# An antibody Fv against a Bacteroidota host attachment protein

Target, a host attachment protein from Bacteroidota (possibly a single domain of it): MRKRVGIWLDFNEANIIELGAGGKKDVKITTVPSGIEHYHPKGGARSKTPYGPMDQMSEKTYLERRKAQEKAYFKKLMEAVKDADDLFIFGPAEAREGLEKAIRANNNFRPRLWGSERVDYITQNQKVAKVRDFFSERNIF

Starting binder, heavy and light variable domains: VH: QVQLVQSGAEVKKPGASVKVSCKASGYTDDFENANWVRQAPGQGLEWIGWINFEEGTTKYNEKFKGRVTMTRDTSISTAYMELSRLRSDDTAVYYCATVVPLDDDDSLYWGQGTLVTVSS VL: DIQMTQSPSSLSASVGDRVTITCKASQNIRYAVAWFQQKPGKAPKALIYSTDYRSSGVPSRFSGSGSGTDFTLTISSLQPEDFATYYCQQGVSTPRTFGQGTKLEIK

Structure prediction before any mutation:
Amino acid sequence: MRKRVGIWLDFNEANIIELGAGGKKDVKITTVPSGIEHYHPKGGARSKTPYGPMDQMSEKTYLERRKAQEKAYFKKLMEAVKDADDLFIFGPAEAREGLEKAIRANNNFRPRLWGSERVDYITQNQKVAKVRDFFSERNIF
Amino acid sequence: QVQLVQSGAEVKKPGASVKVSCKASGYTDDFENANWVRQAPGQGLEWIGWINFEEGTTKYNEKFKGRVTMTRDTSISTAYMELSRLRSDDTAVYYCATVVPLDDDDSLYWGQGTLVTVSS
Amino acid sequence: DIQMTQSPSSLSASVGDRVTITCKASQNIRYAVAWFQQKPGKAPKALIYSTDYRSSGVPSRFSGSGSGTDFTLTISSLQPEDFATYYCQQGVSTPRTFGQGTKLEIK
């Protein structure tokens, strides 16, 4: 039985949608939090009085931490789906493109990436439907 | 196991309509899309469209837009393809085909074919 | 529409030969190719789907390969029952489209 998996993701979480042997009725959904810090307030007025470079988180340090967190997130997702046969990824452009690049850089990643599609936020039921439609259209004639 | 049985051969005049049936038997009624494909004498294969068996949604080859209607009856595990305003170049064997995503793998099954002859 | 172009249109080969049939898609179809065998007067039979997955009951001498636009069906040791017409088909977009066919004759 081919293991067909879709991943909807943004930088907050991913939904891993595994299609079952009996079609739509056997859907398994796993949610993977990104672990990415969404810091907004450090740009506020309270940062006006630094007393040394090391006492204040620089934009450079924040961006380096963010980039490391994104890399860890994509690695976690790739590990979670490493046993899939066929993979479809969809979601907002930045997160989806990041995962796509991580997959293409890994010569040992077993699943075959069948598609990568830009989709904004949609409901869980719509995500499941998207994955079913994608694989139904790919494997019939 | 799974068997797709189609309705019998038909002879039609130009301008008429034909409705071909395709019944799934011998297993479960869990097939996803029922595809319709035709083959004119001595020619290759041409996809007409599909109907999603559970949802009833369809996609048609635009070549047949306005002349083809696909329906299904889930209570008897049967798909239908109706082609209207028939022309002599619609003479072909019409096949239904479906994937059954079960047991040993994703197996593709074909009906035996239905010859439709359009002649004046 | 995605055009599928098969090569060759026909060939003759002997029992035991390795036979290769190719199919080229006009656009990237990733892995979405299927291969069918059809004997005269019979419905087509699926051999390979998703590039290299062999359908149930298909002998191991049949294999598929490729990705993107270029795909190959290989019969590693031709048997008498393998004479038939072979079709490739893309499954990535609608309308589904087939190659024009390759007629394989056994010498």

The site combines the target's C-terminal tail (Ser136 to Phe141), a loop carrying Arg112 and Trp114, and Arg2 and Arg4 near the N-terminus. At the start, both antibody chains surround target Phe141, while the light chain covers target Trp114.

Binder residues are labelled heavy or light and numbered sequentially along each chain, not by an antibody scheme. All structures and binding outcomes here are computed, and none has been measured.

## The light-chain face and the heavy-chain rim

Trial 1. Would a variant with heavy p.Leu102Tyr and light p.Ala32Thr, p.Ser50Pro and p.Tyr53Lys be predicted to bind less well than the starting design?

Prediction: Yes, less well, so the starting design stays. The variant has no reliable placement on the target. Originally, light Ala32 and Ser50 rest against target Trp114, Ser50 hydrogen-bonds to target Arg112 and Asn139, and light Tyr53 lies against target Arg2 and Arg112. Heavy Leu102 has no lasting contact. Proline removes hydrogen-bond donors and lysine puts positive charge beside arginines, but no single cause can be isolated.

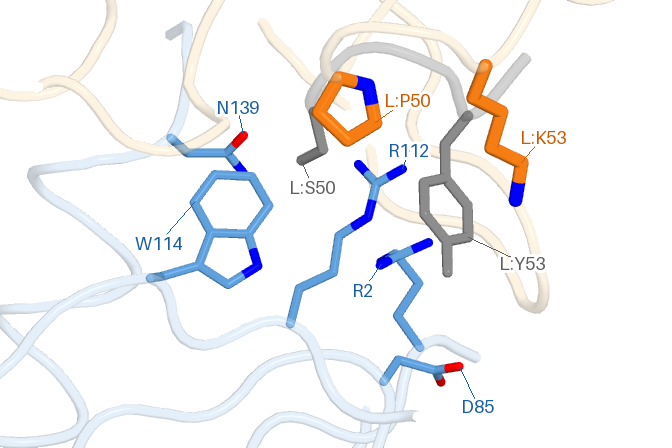
Light p.Ser50Pro and p.Tyr53Lys with target Arg2, Arg112, Trp114 and Asn139, showing old side chains in gray, new ones in orange and target residues in blue. These views use one predicted model apiece and draw its polar contacts as dashes; the description keeps to bonds found in a majority of the models.

Trial 2. By the computed estimate, does heavy p.Glu32Gly strengthen, weaken or preserve binding?

Prediction: It strengthens binding and is carried forward. In heavy CDR1, Glu32 only grazes target Ser136, and glycine makes no lasting contact. The contacts do not explain the gain.

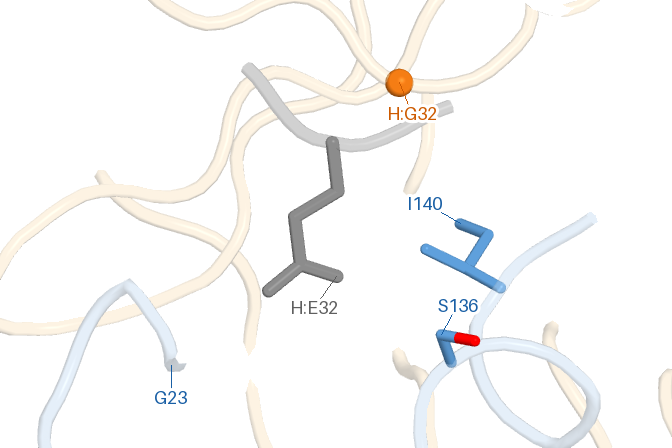
Heavy p.Glu32Gly with target Gly23, Ser136 and Ile140.

Trial 3. True or false: with heavy p.Asp106His and light p.Arg30Trp, predicted binding falls below that of the best design so far.

Prediction: False; it binds about as well, and neither substitution is kept. Heavy His106 gives up the aspartate's salt bridge to target Arg4 and hydrogen bond to Asn139. Light Trp30 removes a positive charge near target Arg104 and extends packing from Trp114 to Leu113 and Gly115. Gain and loss may cancel.

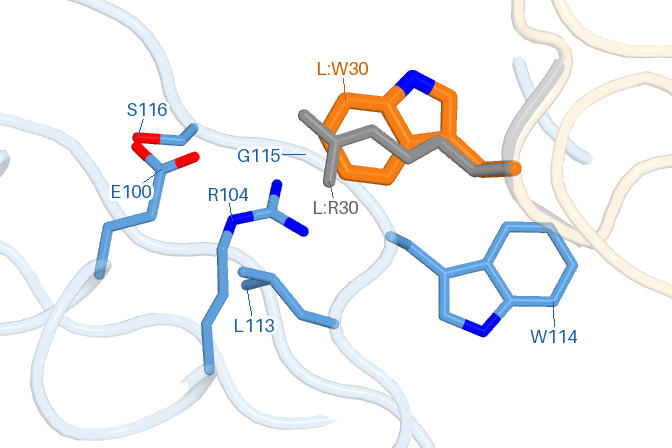
Light p.Arg30Trp with target Arg104, Leu113, Trp114 and Gly115.

## Around the target's tail

Trial 4. If we swap in light p.Gly91Asp, does the modelled hold on the target change?

Prediction: Yes, it weakens greatly, and the substitution is dropped. Gly91, in light CDR3, skims target Glu137, Arg138 and Asn139. With aspartate, no dependable binding arrangement emerges. A charged group may be hard to accommodate so close to the tail.

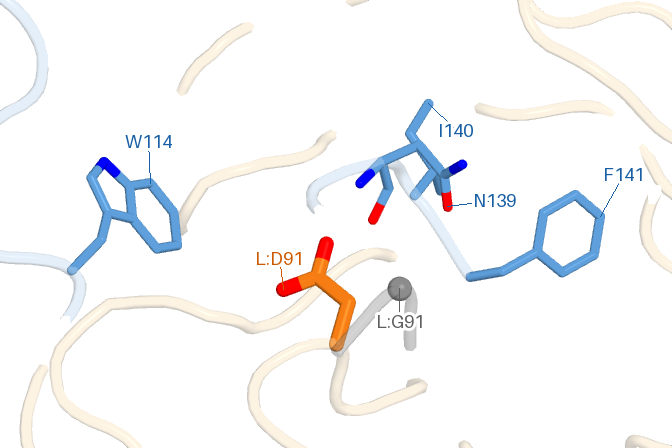
Light p.Gly91Asp with target Trp114, Asn139, Ile140 and Phe141.

Trial 5. Would heavy p.Val99Arg with light p.Val92Gln be expected to bind less well than the best design so far?

Prediction: No, it would bind better, and both are kept. In heavy CDR3, Val99 packs against target Ile140, whereas the longer arginine donates hydrogen bonds to the backbone of Ile140 and Phe141. Light position 92 stays in marginal contact. Heavy Asp105 replaces Asp106 as the partner of target Arg4, heavy Asp103 reaches target Gly22 and Gly23, and light Arg96 loses its bond to Phe141. Arginine plausibly suits the tail's backbone oxygens, though neither substitution is tested alone.

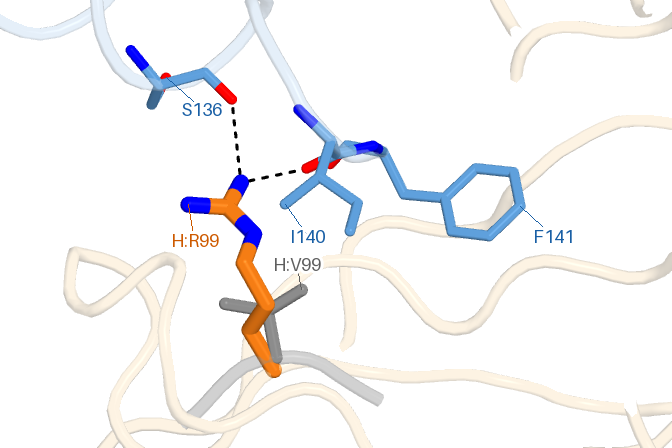
Heavy p.Val99Arg with target Ser136, Ile140 and Phe141.

Trial 6. What is the best estimate for light p.Gly91Ala: stronger, weaker or unchanged binding?

Prediction: Stronger, and it joins the best design so far. Where glycine only brushes the tail, alanine's methyl group packs against target Arg138, although heavy Asp103 slips off target Gly22. Together with the aspartate result, this suggests room for a small, uncharged side chain.

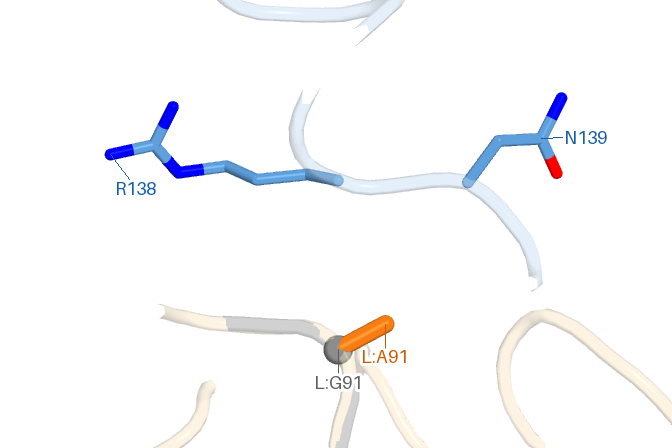
Light p.Gly91Ala with target Arg138 and Asn139.

## The heavy-chain loops and the Trp114 patch

Trial 7. True or false: with heavy p.Asp29Glu, predicted binding no longer matches the best design so far.

Prediction: False; it binds about as well, and the substitution is set aside. Neither acid, in heavy CDR1, keeps steady contact with the target. Heavy Arg99 gains hydrogen bonds to the backbone of target Ser136 and Ile140, without evident benefit.

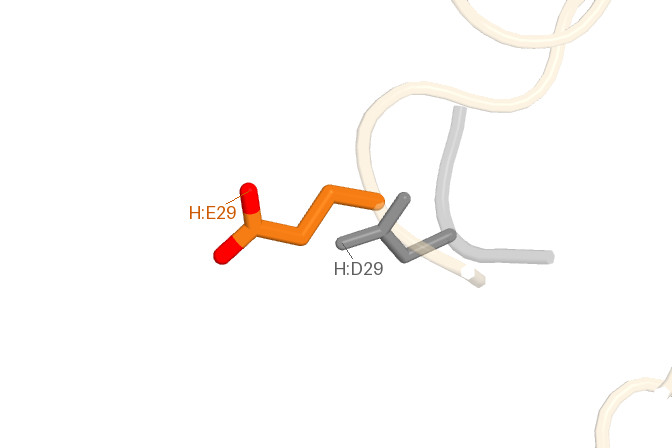
Heavy p.Asp29Glu, with no target residue near enough to draw.

Trial 8. With heavy p.Pro101Leu swapped in, is the binder expected to hold on any differently?

Prediction: Not really, so proline stays. Both residues merely graze target Lys24 from heavy CDR3. The salt bridge between heavy Asp105 and target Arg4 disappears at no apparent cost.

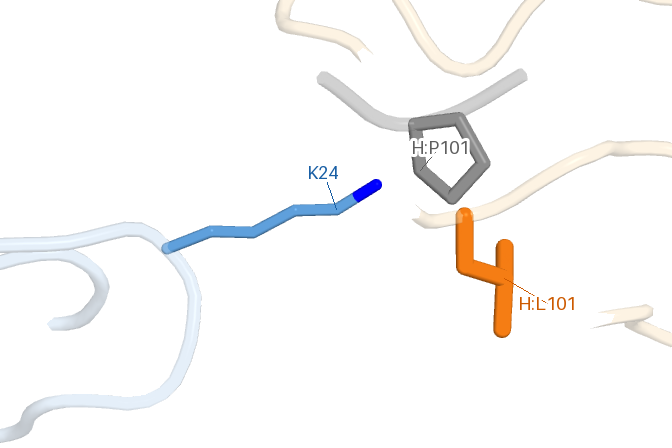
Heavy p.Pro101Leu with target Lys24.

Trial 9. Would light p.Tyr31Pro lower predicted binding relative to the best design so far?

Prediction: Yes, by a large margin, and it is discarded. Tyr31, in light CDR1, lies against target Arg112 and Trp114, both good partners for an aromatic ring. The proline variant cannot be placed with confidence, perhaps because it loses that ring and constrains the loop.

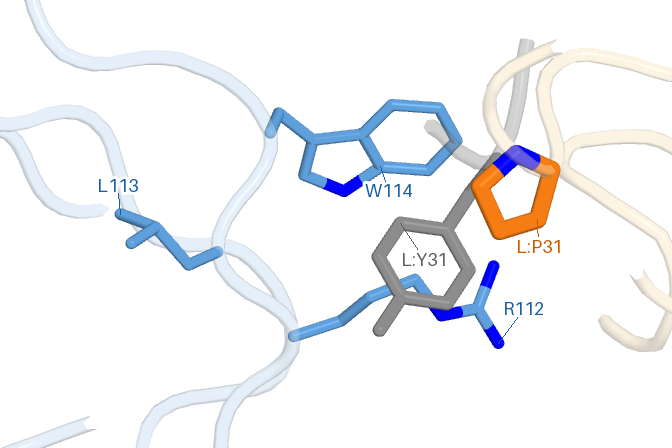
Light p.Tyr31Pro with target Arg112, Leu113 and Trp114.

Trial 10. Is heavy p.Pro101Glu estimated to strengthen, weaken or preserve binding?

Prediction: It weakens binding and is not kept. Where proline skims target Lys24, glutamate forms a salt bridge with target Arg4. However, heavy Asp105 loses its own bridge to Arg4, heavy Trp50 leaves target Phe141, and light Ser50 loses a hydrogen bond to target Arg2. Since leucine is tolerated, the trouble may be extra charge in an already acidic loop.

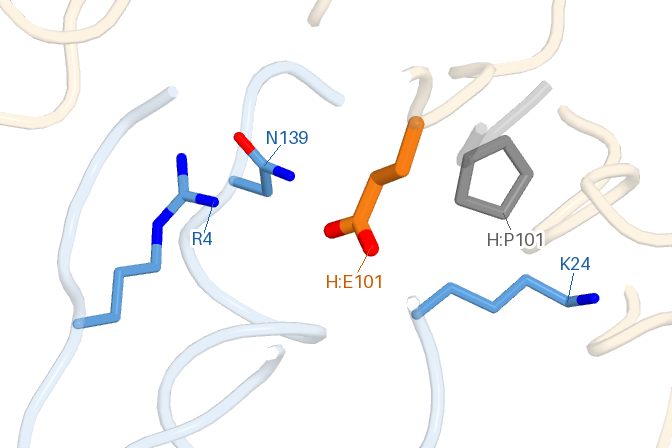
Heavy p.Pro101Glu with target Arg4, Lys24 and Asn139.

Trial 11. True or false: with heavy p.Asp29Glu, p.Gly32Glu and p.Leu108Ser plus light p.Arg30Asn, predicted binding drops below that of the best design so far.

Prediction: False; it binds better, and all four are carried forward. Heavy Glu29 remains out of contact, while the restored Glu32 now hydrogen-bonds to target Ser136. Heavy Ser108 gives up most of leucine's packing on target Ile140 and Phe141. Light Asn30 still packs on target Trp114, bonds to its backbone and removes a positive charge from a basic neighbourhood.

Elsewhere, heavy Asp30 forms a salt bridge with target Lys25 and heavy Leu102 makes a backbone hydrogen bond to target Lys24, while heavy Val37, heavy Trp47 and light Phe98 leave Phe141. The new polar contacts may outweigh the lost packing, but no substitution can be credited alone.

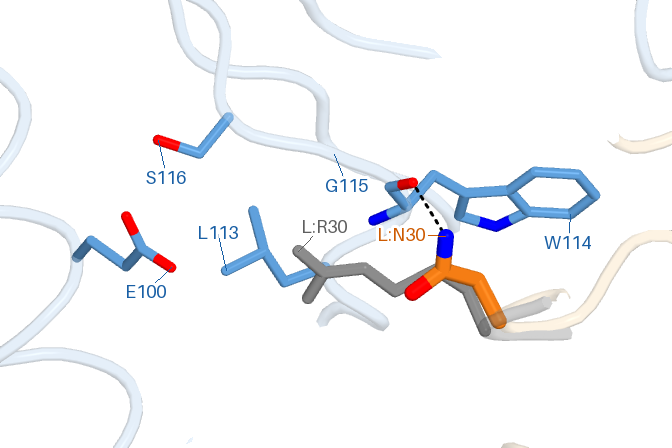
Light p.Arg30Asn with target Leu113, Trp114 and Gly115.

Trial 12. If light p.Tyr31Ile goes in, does the predicted grip change?

Prediction: Yes, it is far weaker, so tyrosine stays. In place of tyrosine's packing on target Arg112 and Trp114, isoleucine yields no trustworthy arrangement. Proline fares similarly, which suggests that the broad aromatic ring matters and hydrophobicity alone is insufficient.

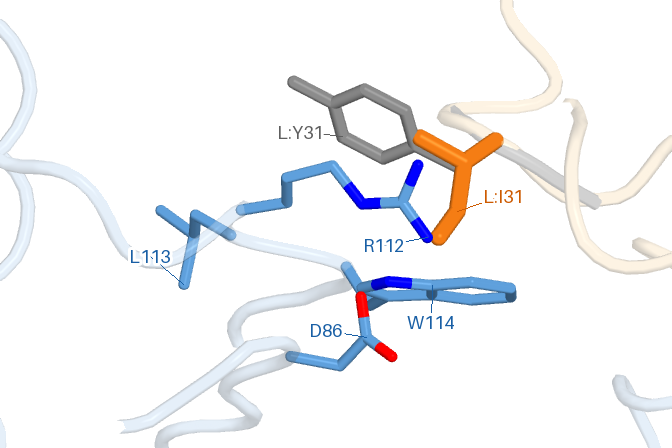
Light p.Tyr31Ile with target Arg112, Leu113 and Trp114, the variant overlaid on the earlier design's pose.

## Light CDR3 and its surroundings

Trial 13. Would light p.Val33Phe with light p.Gln92Tyr be predicted to bind less well than the best design so far?

Prediction: Yes, far less well, and both are dropped. Light position 33 has no lasting target contact with either residue. Light Tyr92 makes a backbone hydrogen bond to target Arg138, which glutamine only brushes. The binder shifts, gaining heavy-chain contacts with target Ser136, Asn139 and Phe141 but losing those with Lys24 and Lys25. Added bulk may be displacing it.

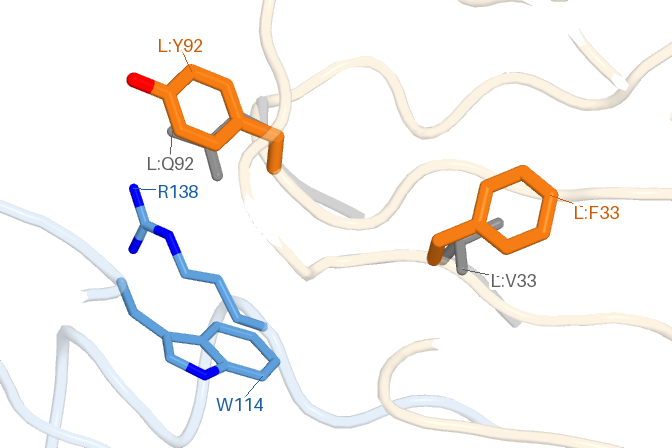
Light p.Gln92Tyr and p.Val33Phe with target Trp114 and Arg138.

Trial 14. By the computed estimate, does light p.Arg96Lys strengthen, weaken or preserve binding?

Prediction: It weakens binding, so arginine stays. Light Arg96 hydrogen-bonds to the backbone of target Glu137 and Phe141. Lysine keeps the Glu137 bond and the packing on Phe141, but its other bond moves to Asn139. The binder again shifts and releases target Lys24 and Lys25. Arginine's forked tip probably spans the tail in a way that charge alone cannot replace.

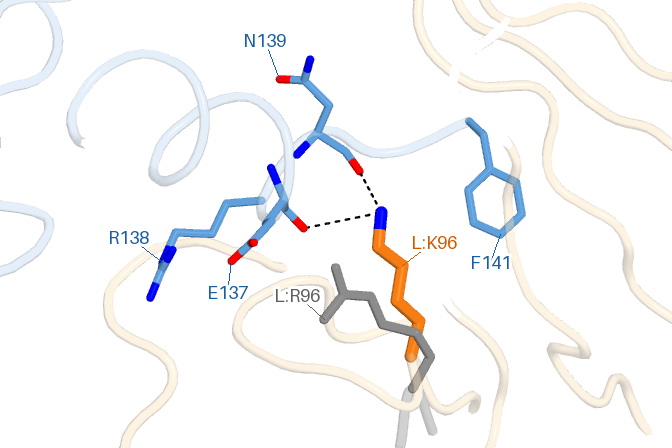
Light p.Arg96Lys with target Glu137, Arg138, Asn139 and Phe141.

Trial 15. True or false: with light p.Gln92Tyr alone, predicted binding falls short of the best design so far.

Prediction: True, by a wide margin, and glutamine stays. Both residues only skim target Arg138, yet heavy Asp30 loses its packing on target Lys25 and heavy Leu102 its bond to Lys24. Tyrosine therefore suffices for a large loss without Phe33, though the local contacts do not show why.

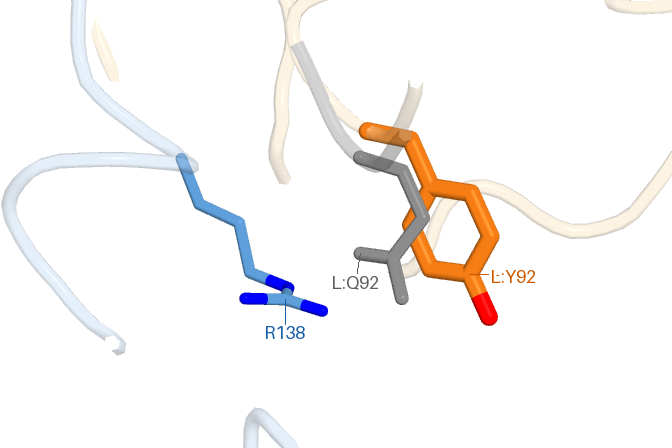
Light p.Gln92Tyr with target Arg138.

## The assembled interface

The best design overall comes from trial 11, with a confidently modelled interface and far better predicted binding than the start. It carries heavy p.Asp29Glu, p.Val99Arg and p.Leu108Ser, and light p.Arg30Asn, p.Gly91Ala and p.Val92Gln. Heavy position 32 is back to glutamate.

Its sequences: VH: QVQLVQSGAEVKKPGASVKVSCKASGYTEDFENANWVRQAPGQGLEWIGWINFEEGTTKYNEKFKGRVTMTRDTSISTAYMELSRLRSDDTAVYYCATRVPLDDDDSSYWGQGTLVTVSS VL: DIQMTQSPSSLSASVGDRVTITCKASQNINYAVAWFQQKPGKAPKALIYSTDYRSSGVPSRFSGSGSGTDFTLTISSLQPEDFATYYCQQAQSTPRTFGQGTKLEIK

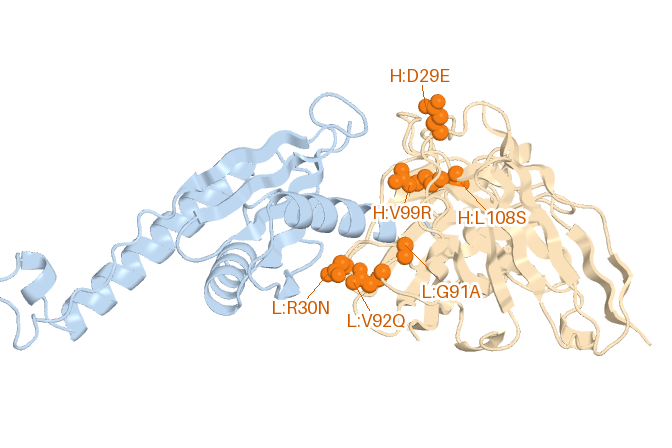
The whole final complex, with the target in pale blue, the binder in pale orange and side chains that differ from the start as orange spheres.

## What the predictions favor

At the target's tail, the predictions favor enclosing Phe141 with heavy Asn35, Ala97 and Trp110 and light Phe36. They prefer arginine at light 96 to bond with the backbone, and small, uncharged alanine at light 91 against Arg138. Heavy Arg99, which ends up against Asn139 and Ile140, is supported only as part of a pair.

At target Arg112 and Trp114, they favor aromatic tyrosine at light 31. The best design surrounds it with compact light Asn30, Ala32 and Ser50, with light Asp52 pairing with Arg112 and light Tyr53 covering Arg2. At the rim, heavy Asp30 and Asp106 meet target Lys25 and Arg4, though the Arg4 bridge seems dispensable.

The predictions argue against proline or isoleucine at light 31, aspartate at light 91, tyrosine at light 92, lysine at light 96 and glutamate at heavy 101. Even on this basic surface, a new salt bridge is best judged alongside the contacts it displaces.